# Substitutions in a minibinder against a Ralstonia DUF746 protein

The target was a DUF746 domain-containing protein from Ralstonia, possibly a single domain of it: MTTDIPKDAAEALVRFLTQHIRALMSPHADPVPSCPRCGGTQIHKKGYAPLQTGPLPTYQCEGCDHYFSRLSGTPLSGHRIRRSAEELITMLPQAIGCPEAARRLGVMERTIRNTVRMFRRWVLELDPSGHHERHIRLGGRFTAVRDQAPPVVDEQIAYE

The starting binder had 64 residues: QTFLEVLMQDDFDYDEAFDLFLEFLKENPGEEYLGYSHEKINPEDKDDDEIFNLMHKLKKYFKQ

In silico complex, binder last:
């Protein structure tokens, strides 16, 4: 293949993230979360924000008045990134530099770097084995990709 | 259709409200609302909780 990972592993990472993102943003009842600001457990469900991606359950902390959702602390908490999440997760297994990803998504390069870091952390929390996290290549070091034989082949061309 | 119209809905789209707030700031140069102006806002650095809480504070502010 290339400096990119195998196609099957890339597709598995994207499916894994898609499933967890759908669960995270589900309007269905889940255990009420603790306040991400103060840790309080007296949480009032405020209803649903009618986002373009669908109704998002919203909450307010009775102790500190903080408004939040289940997106807090996840890579999807970023305003600009959440709108581009589907495109971004397809890029995560690709050998793409942060500047190129930023251009494609119309965001700052710093935003891509921070979001990839958050995705690595989140994926490790969801899959502690590290299997999926190892396939996040976006923003990593890599060489140019060509349609040629893999470079790790043993140099055993000598016959004797 | 305007920023205030969206903001004052009971269950409002805070993403839409924030985008409209950014346009509202452009239309009112030199004005500040809760410390934000067109010149002093960085939309890229705001997460969803920050936007959500700002929209609720603005809602209270404009209800007076």
């Amino acid at each position: 293949m290339t400096t990119d990972i195998p196609k099957d592993a890339a597709e598995a990472l994207v499916r894994f993230l898609t499933q967890h993102i759908r669960a995270l943003m589900s309007p269905h009842a889940d255990p009420v979360p603790s306040c991400p600001r103060c840790g309080g457990t007296q949480i009032h469900k405020k209803g649903y924000a009618p986002l373009q991606t669908g109704p998002l359950p919203t909450y307010q902390c009775e102790g500190c008045d903080h408004y939040f959702s289940r997106l807090s602390g996840t890579p999807l908490s970023g305003h600009r990134i959440r709108r581009s999440a589907e495109e971004l997760i397809t890029m995560l297994p690709q050998a793409i530099g942060c500047p190129e990803a930023a251009r494609r998504l119309g965001v700052m390069e710093r935003t891509i770097r921070n979001t990839v870091r958050m995705f690595r952390r989140w994926v490790l929390e969801l899959d502690p084995s590290g299997h999926h996290e190892r396939h996040i290549r976006l923003g990593g070091r890599f060489t140019a990709v060509r349609d040629q034989a893999p470079p790790v082949v043993d140099e055993q061309i000598a016959y004797e | 259709q305007t920023f205030l119209e969206v903001l004052m809905q009971d269950d409002f789209d805070y993403d839409e409200a924030f985008d409209l707030f950014l346009e509202f700031l452009k239309e009112n140069p030199g004005e500040e609302y809760l410390g934000y102006s067109h010149e002093k806002i960085n939309p890229e650095d705001k997460d969803d909780d920050e936007i959500f809480n700002l929209m609720h504070k603005l809602k209270k502010y404009f209800k007076q």

The target site combined strands carrying Tyr48, Tyr67 and Phe68, loops carrying Ser72 and Ser77, and a basic helical stretch with His79, Arg80 and Arg82. All structures and binding changes here were computed from modelled interfaces, not measured.

## Round 1

Methionine went in place of binder Phe12, a loop residue that grazed target Ala49 and Pro50. This variant was predicted to bind far worse and was dropped. It had no reliable docked position, which such light contacts did not explain.

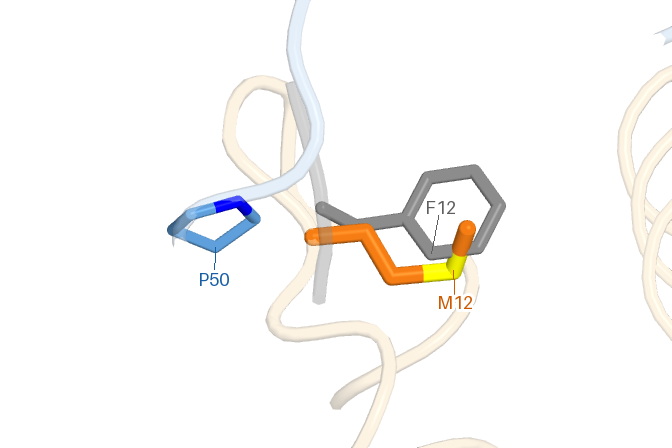
Methionine in place of Phe12 near Pro50, with the old side chain gray, the new one orange and target residues blue. The close-ups each come from a single predicted structure, whose polar contacts are dashed; a bond that most other predictions lack is treated as absent in the text.

## Round 2

Alanine went in place of Asp15, in the binder's second helix, which hydrogen-bonded to target His79 and formed a salt bridge with Arg82. The predicted grip was tighter, and this became the working design. Ala15 only brushed Arg82. Burying a carboxylate means stripping away water, which perhaps cost more than those bonds repaid.

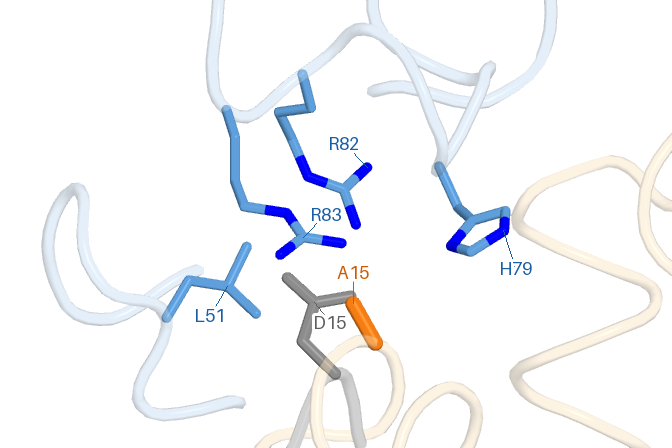
Alanine in place of Asp15, with target His79, Arg82 and Arg83.

## Round 3

Arginine went in place of binder Glu44, a loop residue that paired with target Arg80, lay against Met108 and hydrogen-bonded to Thr111. With this change, predicted binding weakened sharply. Arg44 kept only a glancing contact with Met108, and the lost salt bridge probably mattered in this setting.

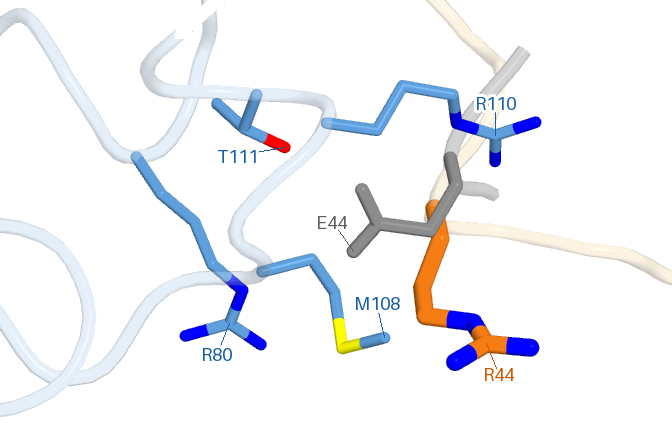
Arginine in place of Glu44, with target Arg80, Met108, Arg110 and Thr111.

## Round 4

Serine went in place of binder Phe12, at the edge of target Ala49 and Pro50. The variant was predicted to bind far worse, and its placement was uncertain. Since methionine had also failed, the aromatic ring may have supported the binder's own loop.

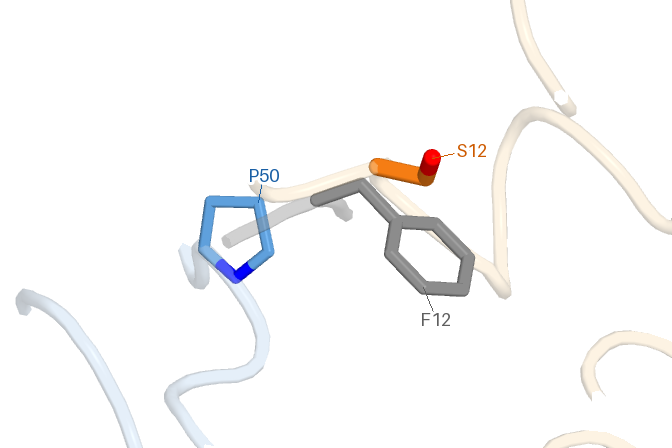
Serine in place of Phe12, with target Pro50.

## Round 5

Glycine went in place of binder Ala15, which had brushed target Arg82. The modelled grip tightened, and Gly15 joined the working design. It lightly touched target His79, while binder Asp11 and Asp48 gained hydrogen bonds to the backbone of target Tyr48 and His79, respectively. Each reduction in size here had helped, suggesting that the extra room let the binder settle better.

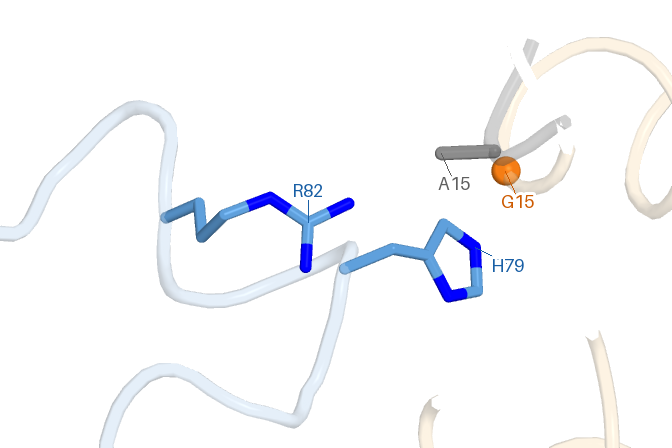
Glycine in place of Ala15, with target His79 and Arg82.

## Round 6

The binder took asparagine in place of Asp11 and tyrosine in place of Phe12. Asp11 had rested on target Tyr48 and hydrogen-bonded to its backbone, while Phe12 skimmed Tyr48, Ala49 and Pro50. With both introduced, predicted binding stayed about the same, and neither was kept. The new residues reproduced the old contacts, as their similar shapes would suggest.

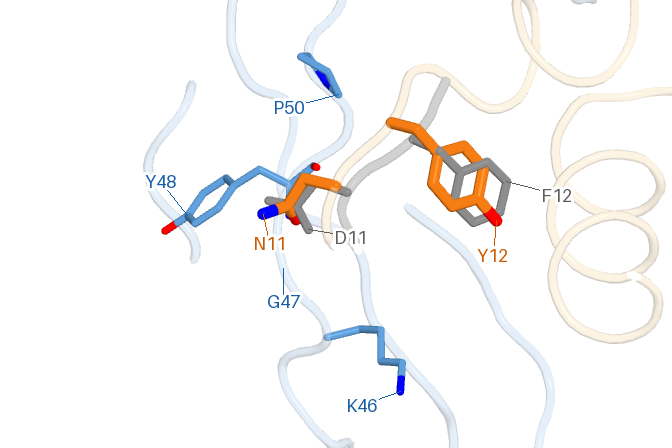
Asparagine in place of Asp11 and tyrosine in place of Phe12, with target Lys46, Gly47, Tyr48 and Pro50.

## Round 7

Leucine went in place of both Phe12 and Tyr14 of the binder. Phe12 had skimmed the target strand, and Tyr14, in the second helix, sat against target Ala49. The variant was predicted to bind far worse, with no dependable arrangement on the target. Losing the ring at 12 fitted earlier results, but the two effects could not be separated.

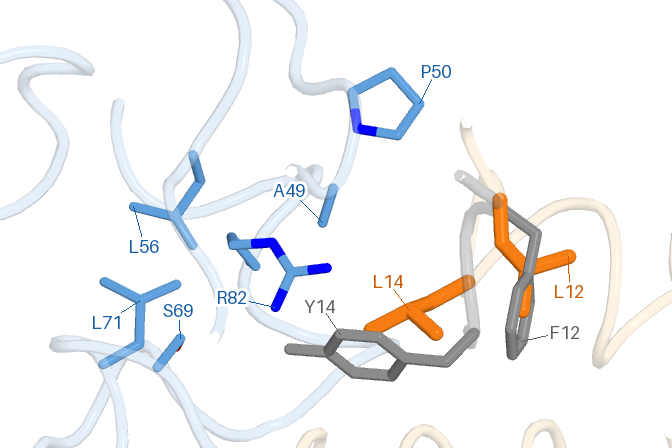
Leucine in place of Phe12 and Tyr14, with target Ala49, Pro50, Leu71 and Arg82.

## Round 8

Valine went in place of Asn53, in the binder's third helix, which lay against target Tyr67 and hydrogen-bonded to its backbone. The predicted grip was much looser, and the docking was uncertain. Valine's side chain cannot hydrogen-bond, so it probably left that backbone without a partner.

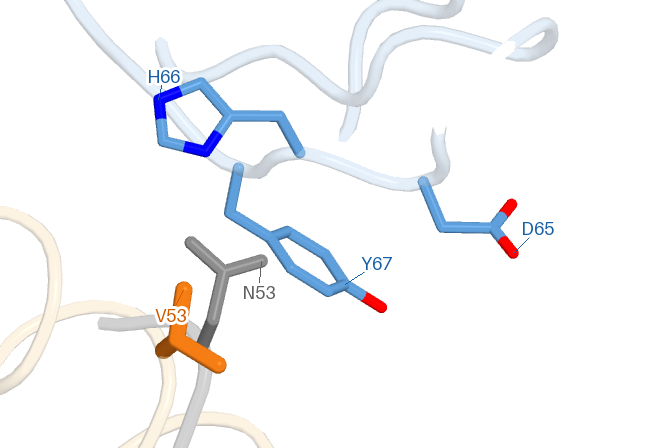
Valine in place of Asn53, with target Asp65, His66 and Tyr67.

## Round 9

The binder took proline in place of Tyr14, which sat against target Ala49, and arginine in place of Glu44, which engaged target Arg80, Met108 and Thr111. With this pair, predicted binding improved, and both entered the working design.

Pro14 grazed target Ala49, Leu51 and Arg82, and Arg44 grazed Arg80. Binder Asp10 gained a backbone hydrogen bond to target Lys46, Asp11 met target Gly47, and Asp45 settled against target Arg80, giving up its salt bridge with Arg110. Binder Asp48 and Ile51 lost contacts with target His79.

The binder seemed to have shifted into a seating that no longer needed Glu44. Arg44 alone had hurt in round 3, but that was before Gly15, and proline was never tried alone, so neither substitution could take the credit.

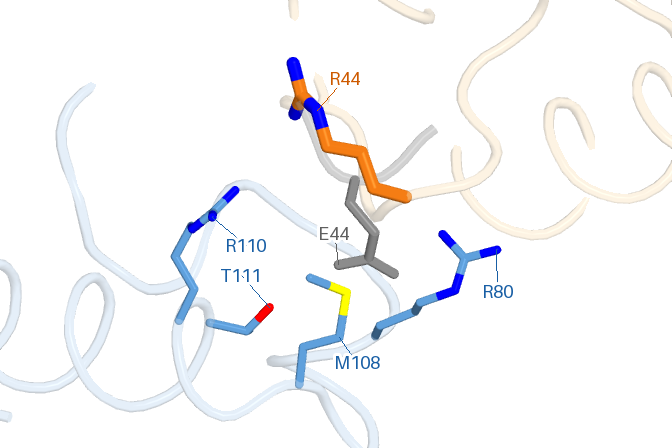
Arginine in place of Glu44, with target Arg80, Met108, Arg110 and Thr111.

## Round 10

Asparagine went in place of binder Asp11, which contacted target Gly47 and Tyr48. This variant was predicted to bind far worse. Asn11 kept the hydrogen bond to the Tyr48 backbone but left Gly47, and binder Asp10, Asp45 and Asp47 lost contacts with target Lys46, Arg80 and Ser77, respectively. The negative charge, near Lys46, may have helped hold this particular seating.

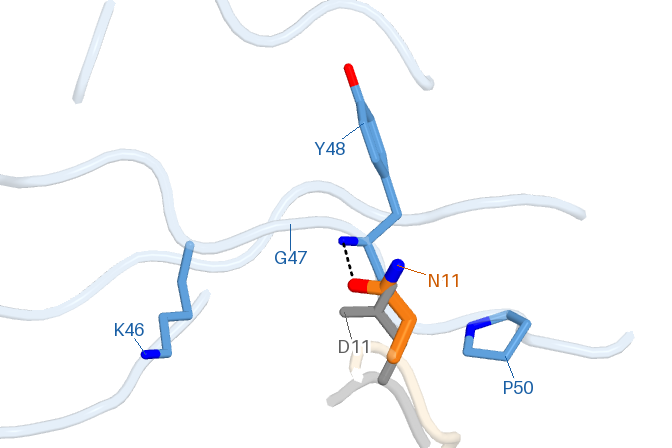
Asparagine in place of Asp11, with target Lys46, Gly47, Tyr48 and Pro50.

## Round 11

Glutamate went in place of Lys57, in the binder's third helix, which had no lasting contact with the target. The computed grip was much looser. Glu57 came near target Asp65, and the two acids probably repelled each other. Binder Asp10 lost its bond to target Lys46, although Asp45 gained one to target Thr111.

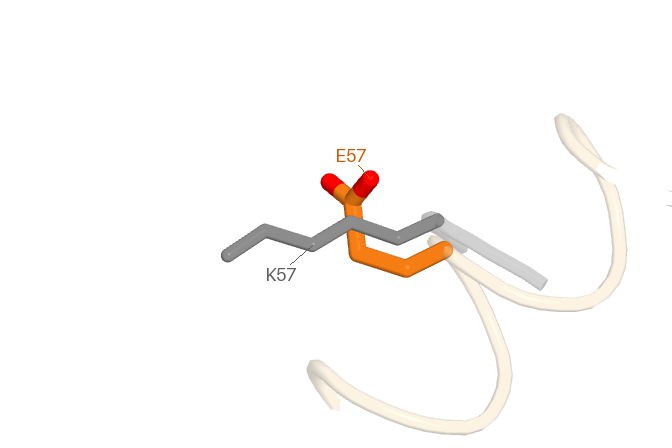
Glutamate in place of Lys57, with no target residue close enough to be drawn.

## Round 12

Tryptophan went in place of Asp48, in the binder's third helix, which formed a salt bridge with target Arg82 and a backbone hydrogen bond with Ser77. With it, predicted binding weakened greatly, and no trustworthy complex emerged. The bulky ring removed the charge pairing and probably crowded the site.

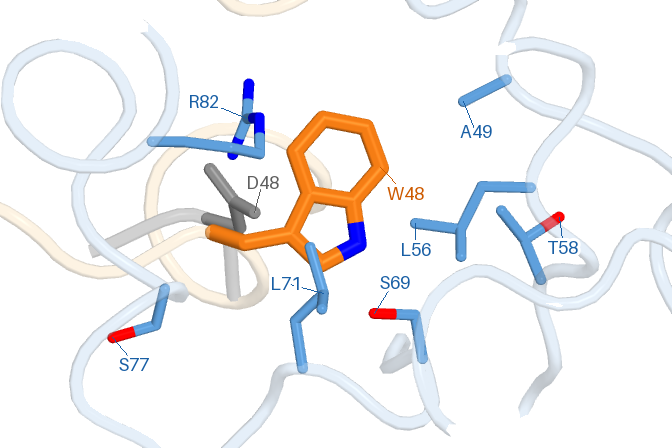
Tryptophan in place of Asp48, with target Ala49, Leu71, Ser77 and Arg82.

## Round 13

Glutamate went in place of binder Asp49, which hydrogen-bonded to target His66 and Ser72 and lay against Phe68. The variant was predicted to bind far worse and could not be placed reliably. The charge was unchanged, so the extra methylene probably carried the carboxylate past its partners.

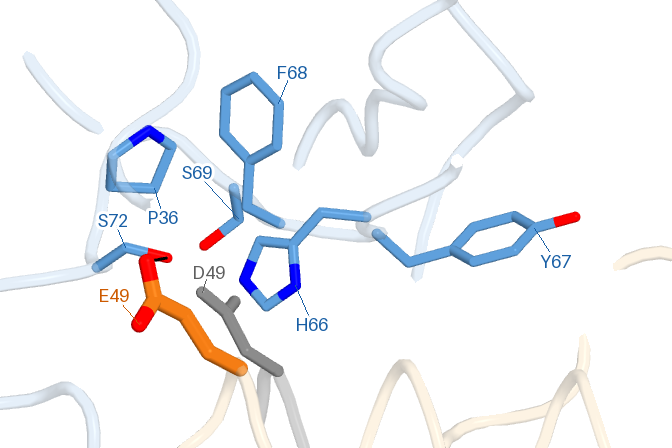
Glutamate in place of Asp49, with target His66, Phe68 and Ser72.

## Round 14

Threonine went in place of binder Asp47, a loop residue hydrogen-bonded to target Ser77. The predicted grip was far looser, with the binder's position unresolved. A branched, neutral side chain may have been unable to keep that bond or the local loop shape.

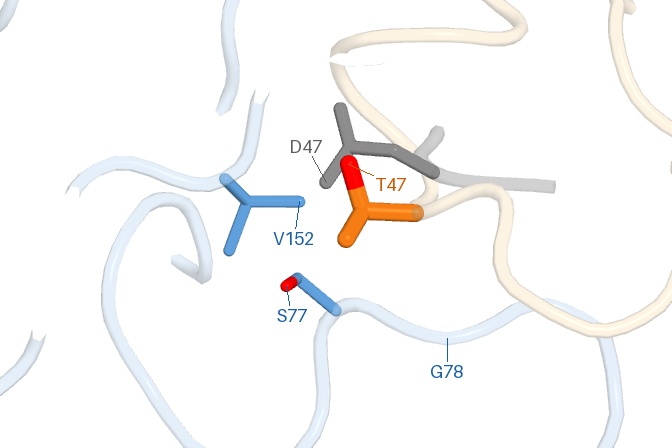
Threonine in place of Asp47, with target Ser77, Gly78 and Val152.

## Round 15

Phenylalanine went in place of binder Asn53, which by now hydrogen-bonded to target His66 as well as the Tyr67 backbone. With this substitution, predicted binding fell steeply, and the docking was again doubtful. Both a small and a large hydrophobe had failed, pointing to a need for the polar amide.

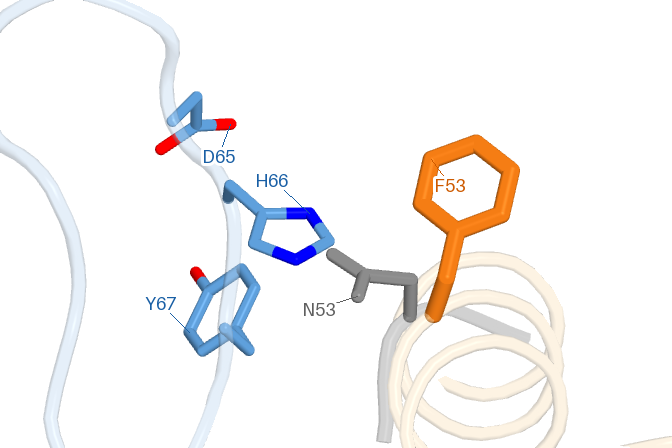
Phenylalanine in place of Asn53, laid onto the earlier design's pose, with target Asp65, His66 and Tyr67.

## Round 16

The binder again took asparagine in place of Asp11, which contacted target Gly47 and Tyr48, and tyrosine in place of Phe12, which skimmed Tyr48 through Pro50. The variant was predicted to bind worse and was set aside. The Tyr48 contacts survived, but the Gly47 contact and binder Asp10's bond to target Lys46 did not. Both had arrived in round 9, which may be why this pair had been harmless earlier. Tyr12 appeared to soften the loss seen with Asn11 alone, though its unchanged contacts did not show how.

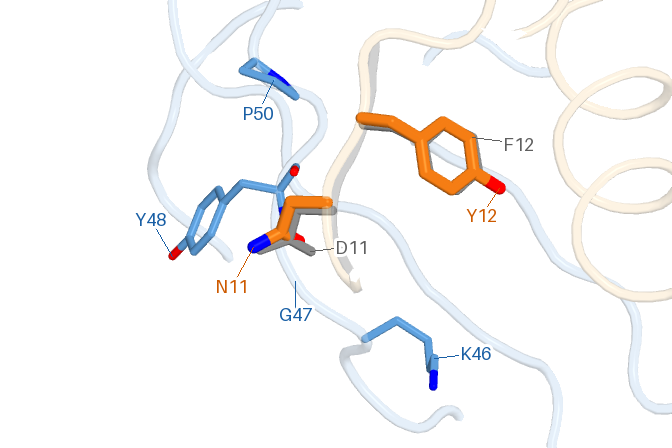
Asparagine in place of Asp11 and tyrosine in place of Phe12, with target Lys46, Gly47, Tyr48 and Pro50.

## Round 17

Proline went in place of binder Arg44, which grazed target Arg80. The predicted grip was essentially no tighter or looser, and Arg44 stayed. Pro44 made no persistent contact, while binder Asp45 gained a hydrogen bond to target Thr111. The arginine apparently contributed little directly.

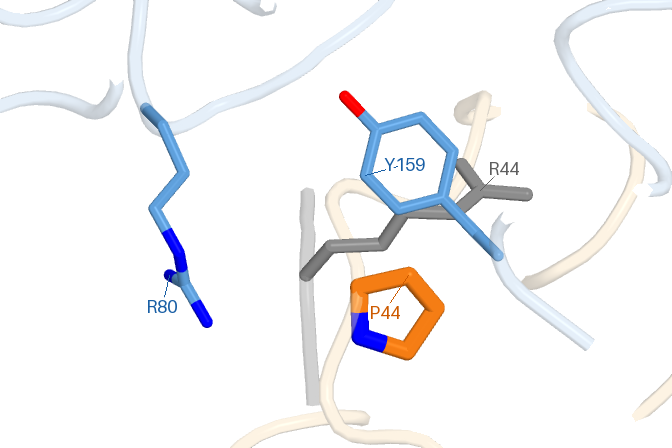
Proline in place of Arg44, with target Arg80 and Tyr159.

## What the target wants

The best design came from round 9 and carried Pro14, Gly15 and Arg44. It was predicted to bind far better than the start, with a confidently modelled interface.

Final sequence: QTFLEVLMQDDFDPGEAFDLFLEFLKENPGEEYLGYSHEKINPRDKDDDEIFNLMHKLKKYFKQ

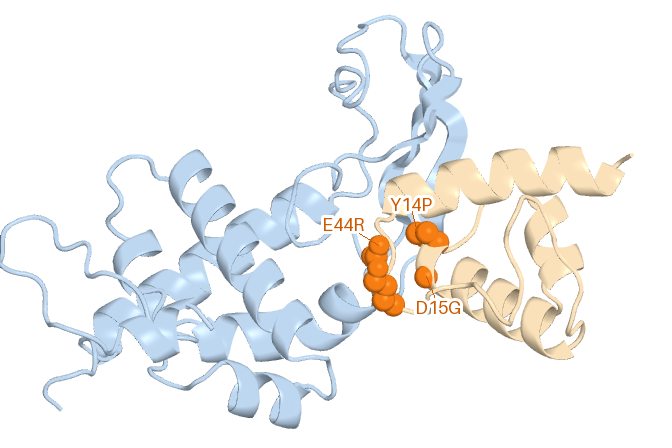
The whole final complex, with the target pale blue, the binder pale orange and the side chains that differ from the start as orange spheres.

The predictions favored short polar side chains in and just before the binder's third helix: Asp47 for target Ser77, Asp48 for Arg82, Asp49 for His66 and Ser72, and Asn53 for His66 and the Tyr67 backbone. Binder Phe52 and His56 lay against target Tyr67, and Asp19 and Asp45 paired with target Arg80, though none of those four was varied.

Elsewhere on the binder, they favored aspartate at 11 against target Gly47 and Tyr48, an aromatic ring at 12, and minimal bulk at 15. Pro14 was supported only in combination with Arg44, and in that setting position 44 also accepted proline.

The predictions argued against hydrophobes at binder position 53, bulk at 48, a longer acid at 49, threonine at 47, and an acid at 57 near target Asp65. Several effects depended on the rest of the design, so a substitution judged in one seating deserved another look after the binder shifted.